The starting design is an antibody Fv modelled against an Hpt domain-containing protein from Spirochaetia, where it sits on a largely helical surface.

Target: MVPRALPSSSSMKVEISKDLEDLIPGYLDGIRKTVNDYKDFLSRDDWENLRVHGHRMKGSGGGYGFHFLTEKGKQIEDAAKEKDGDSIKAAITELDEYLGTLEIEFVDSEDW

Starting design: VH: QVQLQESGPGLVKPSETLSLTCTVSGFSISNHELHWVRQAPGKGLEWLGVILGDGYTDYNTPFTSRLTISVDTSKNQFSLKLSSVTAADTAVYYCARYREGNAVHWGQGTLVTVSS VL: EIVLTQSPDFQSVTPKEKVTITCRASQSVDGLLHWYQQKPDQSPKLLIKHASTSVSGIPSRFSGSGSGTDFTLTINSLEAEDAATYYCQQGTYRPITFGQGTKLEIK

A model of the two together, with the target as the first chain:
Amino acid sequence: MVPRALPSSSSMKVEISKDLEDLIPGYLDGIRKTVNDYKDFLSRDDWENLRVHGHRMKGSGGGYGFHFLTEKGKQIEDAAKEKDGDSIKAAITELDEYLGTLEIEFVDSEDW
Amino acid sequence: QVQLQESGPGLVKPSETLSLTCTVSGFSISNHELHWVRQAPGKGLEWLGVILGDGYTDYNTPFTSRLTISVDTSKNQFSLKLSSVTAADTAVYYCARYREGNAVHWGQGTLVTVSS
Amino acid sequence: EIVLTQSPDFQSVTPKEKVTITCRASQSVDGLLHWYQQKPDQSPKLLIKHASTSVSGIPSRFSGSGSGTDFTLTINSLEAEDAATYYCQQGTYRPITFGQGTKLEIK
């Protein structure tokens, strides 16, 4: 199992190709901004922006090697379509925890 | 060394189910993204879907009602079933190991012809 | 769905020439655009990943550049064995999509 999973009582490491090392900080900074933007969108009942940004997170997580981001992006996108604010609030909480405890191990892409 | 190999019937009748298996060696499928891609004769590449070792799947939109991708980690295999096939489903079918949105390792491909 | 449009669709080229193939995405794919070579009756072969990252075993004459929506594959000094169809592919957003392909032939 590739550790893209939720945090545990010990730190959870995610293995990412060394090829992406220069891109990952910028990507994660953008994700942190997006998660903060979700809080604002939710406070204003901006379901369309929640849907659009959720869709974008869902689509990009796998490309950068973060399956958890794909899962939460899908949850936010689907919940926005149903105007389910409680589900979105739960996803935001999980995203904050994940991003706060994330440890990345950069590995040779040929030795995965 | 990493190897993926597609297998299954090369001829399928219209309205029936196309069924393929990808047998993997050189790595455990439980830790990887496993994809199916097809190519109709003379045409470009078309992504069908992905499965992870934990059973998570995601399918290309046109196939969501007809496609099932499954995994058997004990056999190091994953498979594709495409129901209600037509001549438009005639293609070479590839299995591939993806990581971070790209694939270094591909099967050699298997042609499946849909014909009466 | 992100549409990738390659240019040109076809090119007949002389050995030793520099060849460029472009790929334009209908929306940003960041830097996560990949290039494949496919020879007749063969599987696709990854040439360049993440826009510009070299893949082990690929000749150094292949290089890639670009970000966002505009990407280029360059073959610096074409060899006869480079006659093939070339595809760009984005894996940033699902569904994963490919360009329509660029066929290169040797004169």
């Amino acid at each position: 199992m590739v550790p893209r999973a939720l945090p545990s009582s010990s730190s959870m490491k995610v293995e990412i190709s060394k090829d992406l090392e220069d891109l990952i900080p910028g990507y994660l900074d953008g994700i942190r901004k997006t998660v903060n933007d979700y809080k604002d969108f939710l406070s204003r009942d901006d379901w369309e922006n929640l849907r659009v940004h959720g869709h974008r997170m869902k689509g990009s997580g796998g490309g950068y090697g973060f399956h958890f981001l794909t899962e939460k992006g899908k949850q936010i996108e689907d919940a926005a379509k149903e105007k389910d604010g409680d589900s979105i609030k739960a996803a935001i909480t999980e995203l904050d925890e994940y991003l706060g405890t994330l440890e990345i191990e950069f590995v040779d892409s040929e030795d995965w | 060394q990493v190897q993926l190999q597609e297998s299954g019937p090369g001829l399928v009748k219209p309205s029936e189910t196309l069924s393929l298996t990808c047998t993997v060696s050189g790595f455990s499928i439980s830790n990887h993204e496993l994809h199916w891609v097809r190519q109709a004769p003379g045409k470009g590449l078309e992504w069908l879907g992905v499965i992870l070792g934990d059973g998570y799947t995601d399918y290309n939109t046109p196939f969501t009602s007809r496609l099932t991708i499954s995994v058997d980690t004990s056999k190091n295999q994953f498979s594709l079933k495409l129901s209600s096939v037509t001549a438009a489903d005639t293609a070479v079918y590839y299995c591939a190991r993806y990581r971070e949105g790209n694939a270094v390792h591909w099967g050699q491909g298997t042609l499946v012809t849909v014909s009466s | 769905e992100i549409v990738l449009t390659q240019s040109p669709d076809f090119q007949s080229v002389t050995p030793k020439e520099k060849v460029t193939i472009t790929c334009r995405a209908s929306q940003s794919v960041d830097g996560l655009l990949h290039w494949y070579q496919q020879k007749p009756d063969q599987s696709p072969k990854l040439l360049i990943k993440h826009a510009s990252t070299s893949v082990s075993g690929i000749p150094s004459r292949f290089s890639g550049s670009g970000s966002g929506t505009d990407f280029t594959l360059t073959i610096n000094s074409l060899e006869a064995e480079d006659a093939a169809t070339y595809y760009c592919q984005q894996g940033t957003y699902r569904p994963i999509t490919f360009g329509q392909g660029t066929k290169l032939e040797i004169k």

With each chain numbered sequentially, the heavy-chain loops reach target S17, L20, H67 and W112, while light-chain residues cover target D19, L20, R56, S60, Y64 and S109. All structures and binding effects here are computed, and none comes from an experiment. Each mutant is compared with the baseline, the best design so far.

## Mutant 1

Light-chain L32 rests against target Y64. If the budget covers only improved binders, does L32->F qualify?

Result: It doesn't; predicted binding goes down. No reliable pose emerges, but the ring may be too bulky beside Y64.

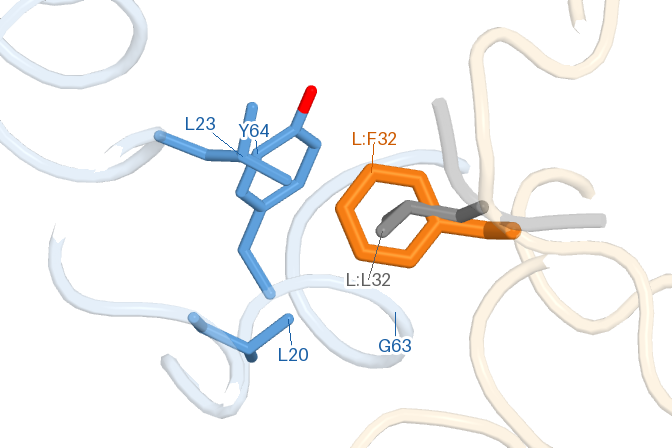
Light-chain L32->F near target Y64, with the old side chain gray, the new one orange and target residues blue. Only one of the repeated predictions is pictured each time, with dashes for its possible hydrogen bonds; only those that persist from model to model count as bonds in the text.

## Mutant 2

Heavy-chain E100 hydrogen-bonds to the target's S17 backbone and touches L20. What does E100->I do to engagement?

Result: Weaker engagement is predicted, with the placement uncertain. Isoleucine's branched, nonpolar side chain may sit poorly against a polar backbone.

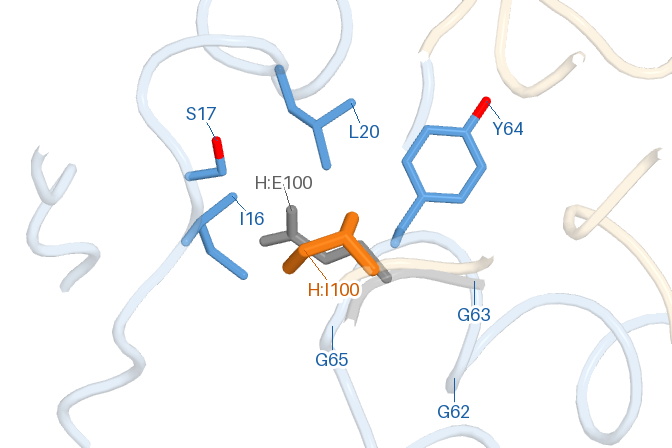
Heavy-chain E100->I near target S17 and L20.

## Mutant 3

Light-chain T92 shares a backbone hydrogen bond with target S60. Which word describes the effect of T92->F?

Result: Improvement, as modelled, making this the baseline. The ring lies against target Y64, plausibly burying more nonpolar surface, and heavy-chain Y56 gains contact with target E71.

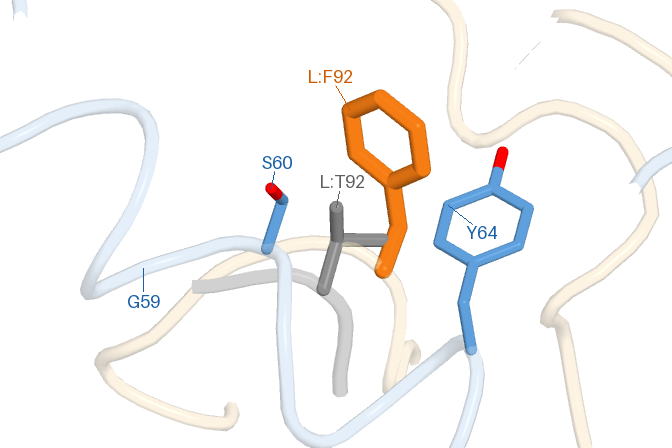
Light-chain T92->F near target S60 and Y64.

## Mutant 4

Heavy-chain E33 touches and hydrogen-bonds to target H67. How does E33->T look for binding?

Result: Very poor; predicted binding deteriorates sharply. The complex has no dependable pose, though threonine is probably too short to reach H67.

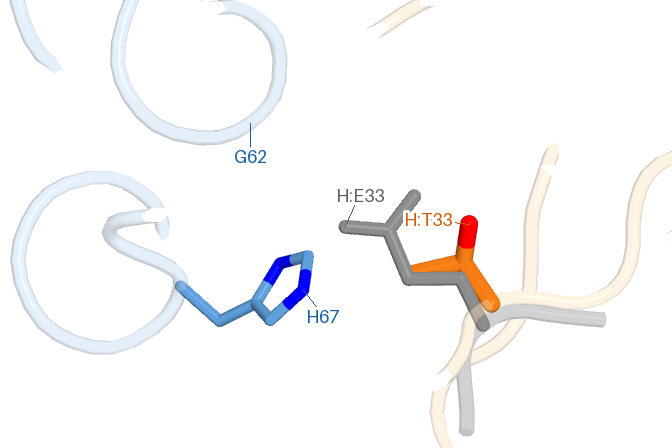
Heavy-chain E33->T near target G62 and H67.

## Mutant 5

Heavy-chain E33 bonds to target H67, heavy-chain D54 forms a salt bridge with target R4, and heavy-chain Y56 lies along target T70, E71 and K74. Do E33->N, D54->W and Y56->K together earn a place in the budget?

Result: They don't; predicted binding falls steeply, leaving no clear placement. Losing the H67 bond may contribute, but the three effects cannot be separated.

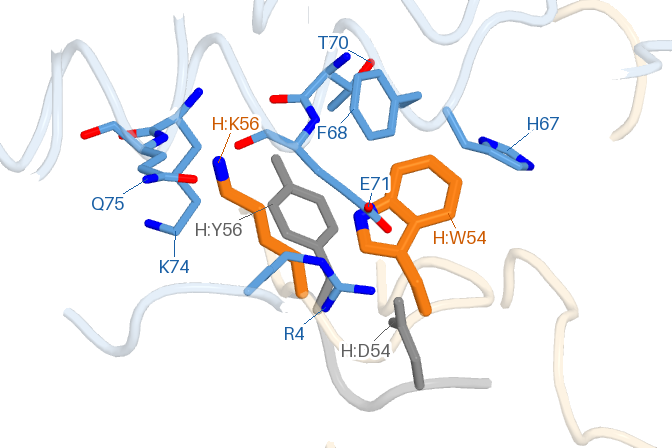
Heavy-chain Y56->K and D54->W, overlaid on the baseline pose near target R4, E71 and K74.

## Mutant 6

Light-chain K49, in the framework, hydrogen-bonds to target S109. What follows for engagement from K49->Q?

Result: Little change is predicted, so lysine stays. Glutamine bonds to target D19 and S109, suggesting that a neutral polar group suffices.

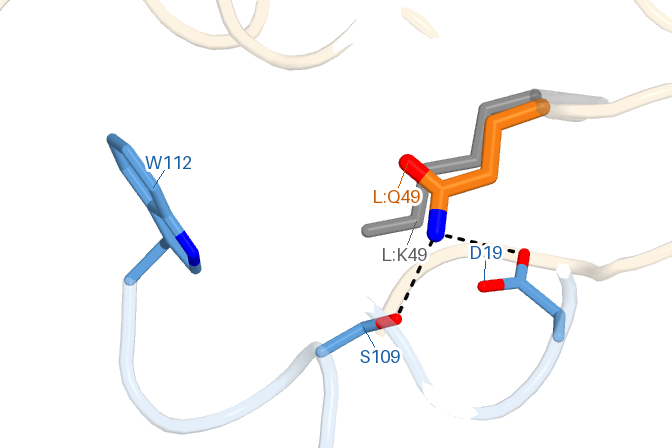
Light-chain K49->Q near target D19 and S109.

## Mutant 7

Heavy-chain Y56 meets target T70, E71 and K74, heavy-chain R99 meets target W112, and light-chain L32 meets target G63 and Y64. What comes of combining Y56->E, R99->W and L32->V?

Result: Decline, predicted to be severe, with no trustworthy pose. Repulsion from E71 or a poorer fit at either other site could be responsible.

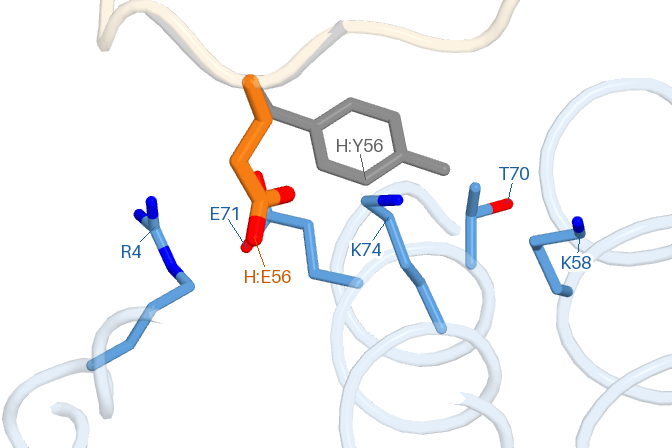
Heavy-chain Y56->E, overlaid on the baseline pose near target T70, E71 and K74.

## Mutant 8

Heavy-chain D58 grazes target K58, heavy-chain E100 bonds to target S17, and light-chain H50 bonds to target D19. How do D58->E, E100->Y and H50->K look together?

Result: Very poor; computed binding is far weaker and the pose unresolved. The latter two positions both border target L20, so crowding is possible, but no single substitution can be blamed.

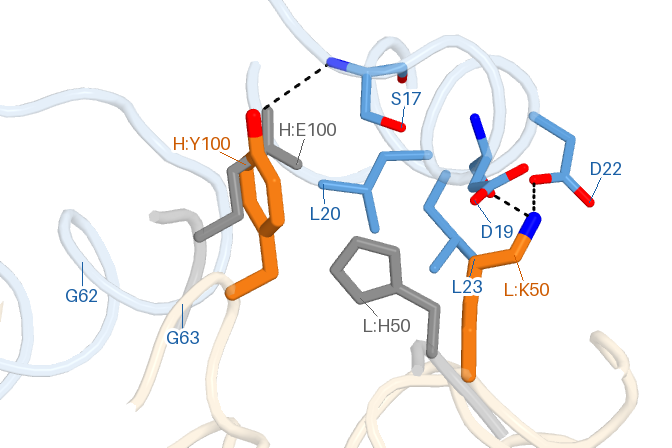
Heavy-chain E100->Y and light-chain H50->K near target S17, D19 and L20.

## Mutant 9

Light-chain Y93 bonds to the target's H55 backbone and leans on R56, G59 and S60. Is Y93->D worth funding?

Result: It is; predicted binding goes up, and the baseline takes it. Aspartate only brushes the target, but light-chain F92 gains a backbone bond with target S60, and heavy-chain D58 closes on target K58. A smaller, acidic residue may let the loop settle beside this basic patch.

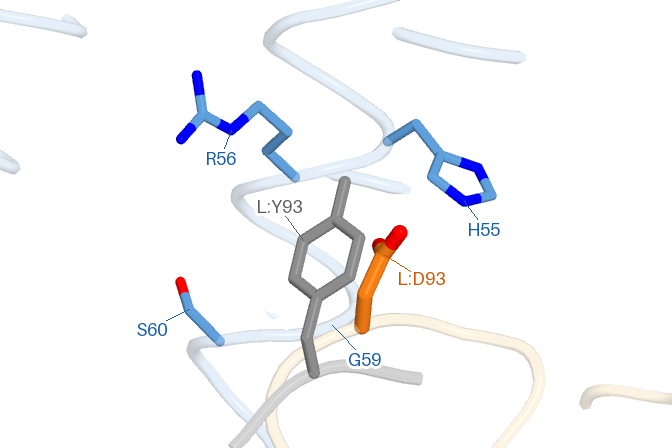
Light-chain Y93->D near target H55, R56 and G59.

## Mutant 10

Light-chain T53 sits against target D19. What should T53->S do to engagement?

Result: Stronger engagement is predicted, and serine is carried forward. It still touches D19, while light-chain S56 gains contact with target E110. Removing a methyl group may ease the loop's approach.

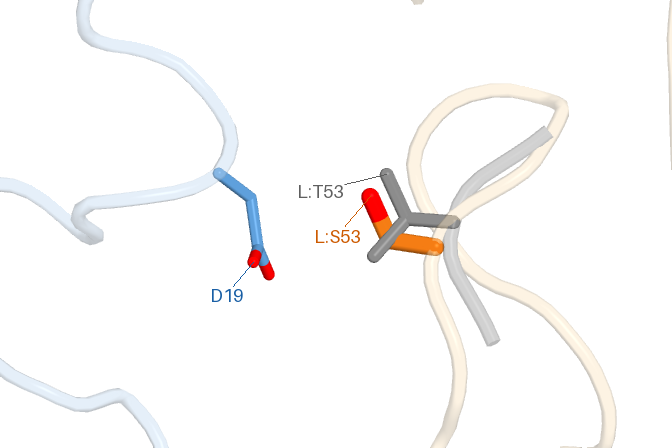
Light-chain T53->S beside target D19.

## Mutant 11

Heavy-chain D54 lies near the like-charged target E71, heavy-chain Y56 covers target T70, E71 and K74, and light-chain G31 has no lasting contact. What word sums up D54->N, Y56->F and G31->I together?

Result: Improvement, by prediction, and all three join the baseline. Asparagine hydrogen-bonds to E71, phenylalanine keeps tyrosine's contacts, and isoleucine reaches target L20 and L23. Heavy-chain R99 also gains a salt bridge with target E15. Relieved repulsion and added hydrophobic contact are both plausible causes, though neither is isolated.

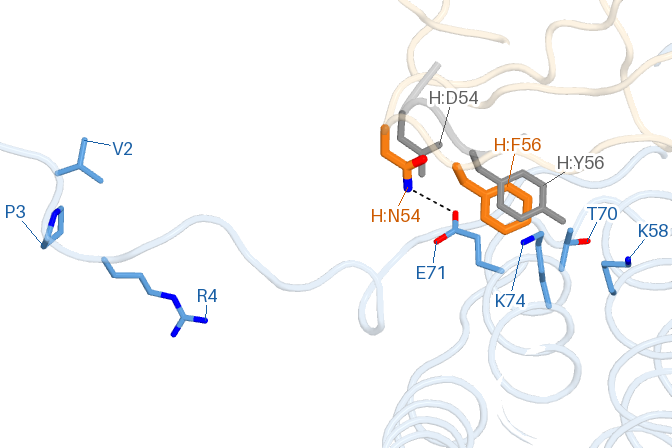
Heavy-chain Y56->F and D54->N near target T70, E71 and K74.

## Mutant 12

Heavy-chain G101 skims target G62 and G63. What is the outlook for G101->R?

Result: Very poor; modelled binding drops heavily. Arginine bonds to target T70 and the backbone of K58 and G59, yet heavy-chain D58 loses its salt bridge to K58. A large cation here probably disturbs more than its new bonds repay.

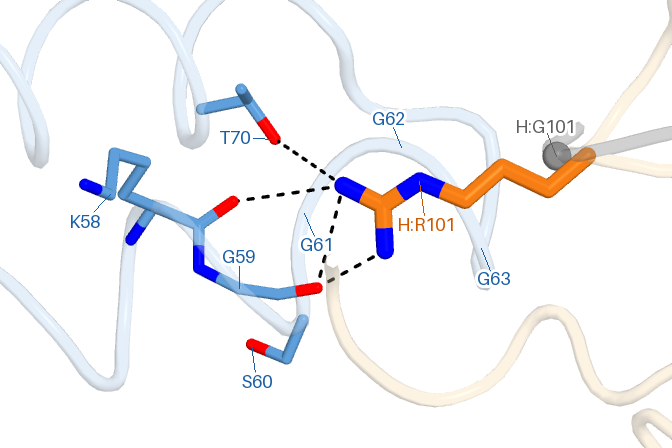
Heavy-chain G101->R near target K58, G59, G62 and T70.

## Mutant 13

Light-chain R94 touches target K58 and bonds through its own backbone to target H55. Does R94->T qualify for the budget?

Result: It doesn't; predicted binding is about flat, so arginine remains. Threonine makes a backbone bond with target G59, while light-chain F92 loses its bond to target S60, perhaps an even trade.

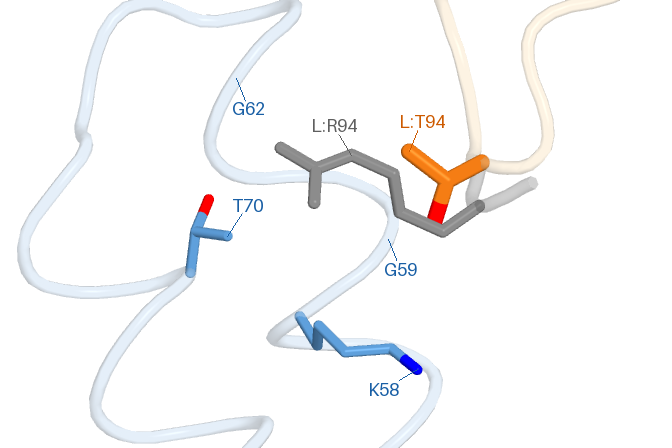
Light-chain R94->T near target K58 and G59.

## Mutant 14

Heavy-chain N54 hydrogen-bonds to target E71. How should engagement respond to N54->S?

Result: Essentially no change is expected, and the baseline stands. Serine makes the same bond, so either neutral donor seems adequate.

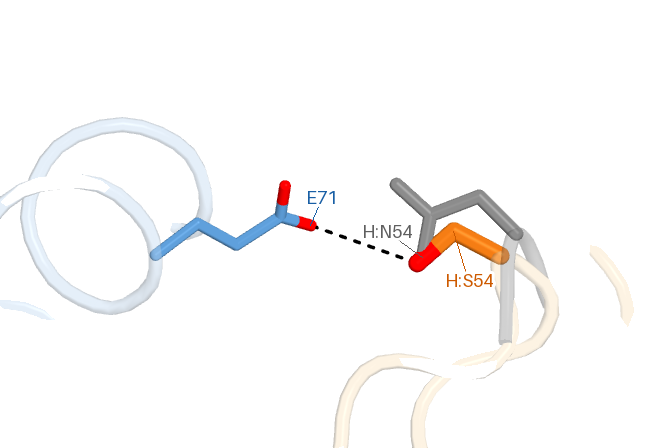
Heavy-chain N54->S beside target E71.

## Mutant 15

Heavy-chain E100 bonds to the target's S17 backbone and contacts L20 and W112. What is the consequence of E100->S?

Result: None to speak of in the prediction, so glutamate is kept. Serine makes only glancing contact, but heavy-chain R97 and R99 gain contacts with target W112 and D111, respectively. Set beside isoleucine, this suggests that the charge is dispensable if the replacement is small and polar.

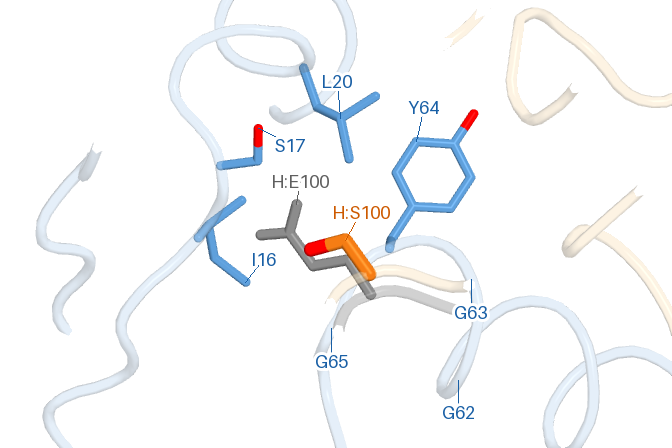
Heavy-chain E100->S near target S17, G63 and Y64.

## Mutant 16

Light-chain F92 holds target S60 through a backbone hydrogen bond. How does F92->H look?

Result: Poor; predicted binding deteriorates. Histidine touches and bonds to target Y64, but contacts with target H55, K74 and W112 are lost elsewhere. Since phenylalanine also outranks threonine, a nonpolar ring may seat this loop better.

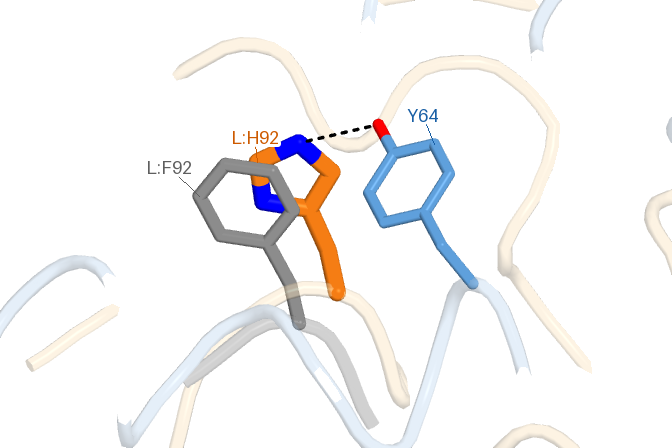
Light-chain F92->H beside target Y64.

## What the target wants

The best design is mutant 11, which has a confidently modelled interface and is predicted to bind far better than the start. It carries heavy-chain D54->N and Y56->F with light-chain G31->I, T53->S, T92->F and Y93->D.

Final design: VH: QVQLQESGPGLVKPSETLSLTCTVSGFSISNHELHWVRQAPGKGLEWLGVILGNGFTDYNTPFTSRLTISVDTSKNQFSLKLSSVTAADTAVYYCARYREGNAVHWGQGTLVTVSS VL: EIVLTQSPDFQSVTPKEKVTITCRASQSVDILLHWYQQKPDQSPKLLIKHASSSVSGIPSRFSGSGSGTDFTLTINSLEAEDAATYYCQQGFDRPITFGQGTKLEIK

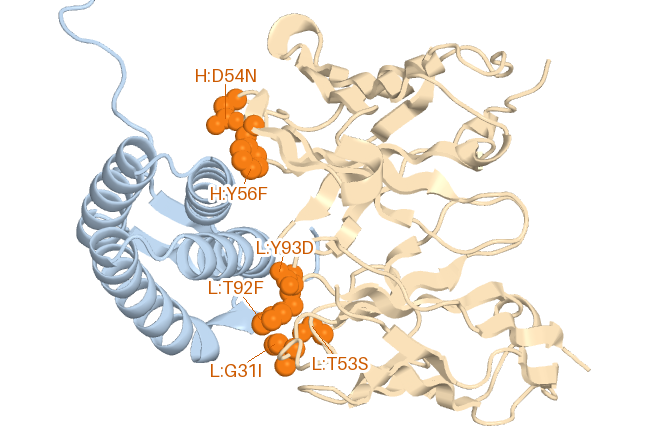
The final complex, with the target pale blue, the binder pale orange and side chains that differ from the start as orange spheres.

Among heavy-chain positions, the predictions favor glutamate at 33 to reach target H67, a neutral donor at 54 for target E71, a ring at 56 along target T70 and K74, and aspartate at 58 opposite target K58. The support for 56 and 58 comes only from contacts and combined substitutions.

Among light-chain positions, they favor aliphatic residues at 31 and 32 against target L20, L23 and Y64, phenylalanine at 92, and aspartate over tyrosine at 93. Polar groups at 49, 50 and 53 surround target D19, with serine preferred to threonine at 53.

The predictions argue against shortening heavy-chain E33, placing a bulky hydrophobic residue at heavy-chain 100, or introducing arginine at heavy-chain 101 or phenylalanine at light-chain 32. Those last three positions face the target's glycine-rich stretch around G62 and G63, which appears to leave little room for added bulk.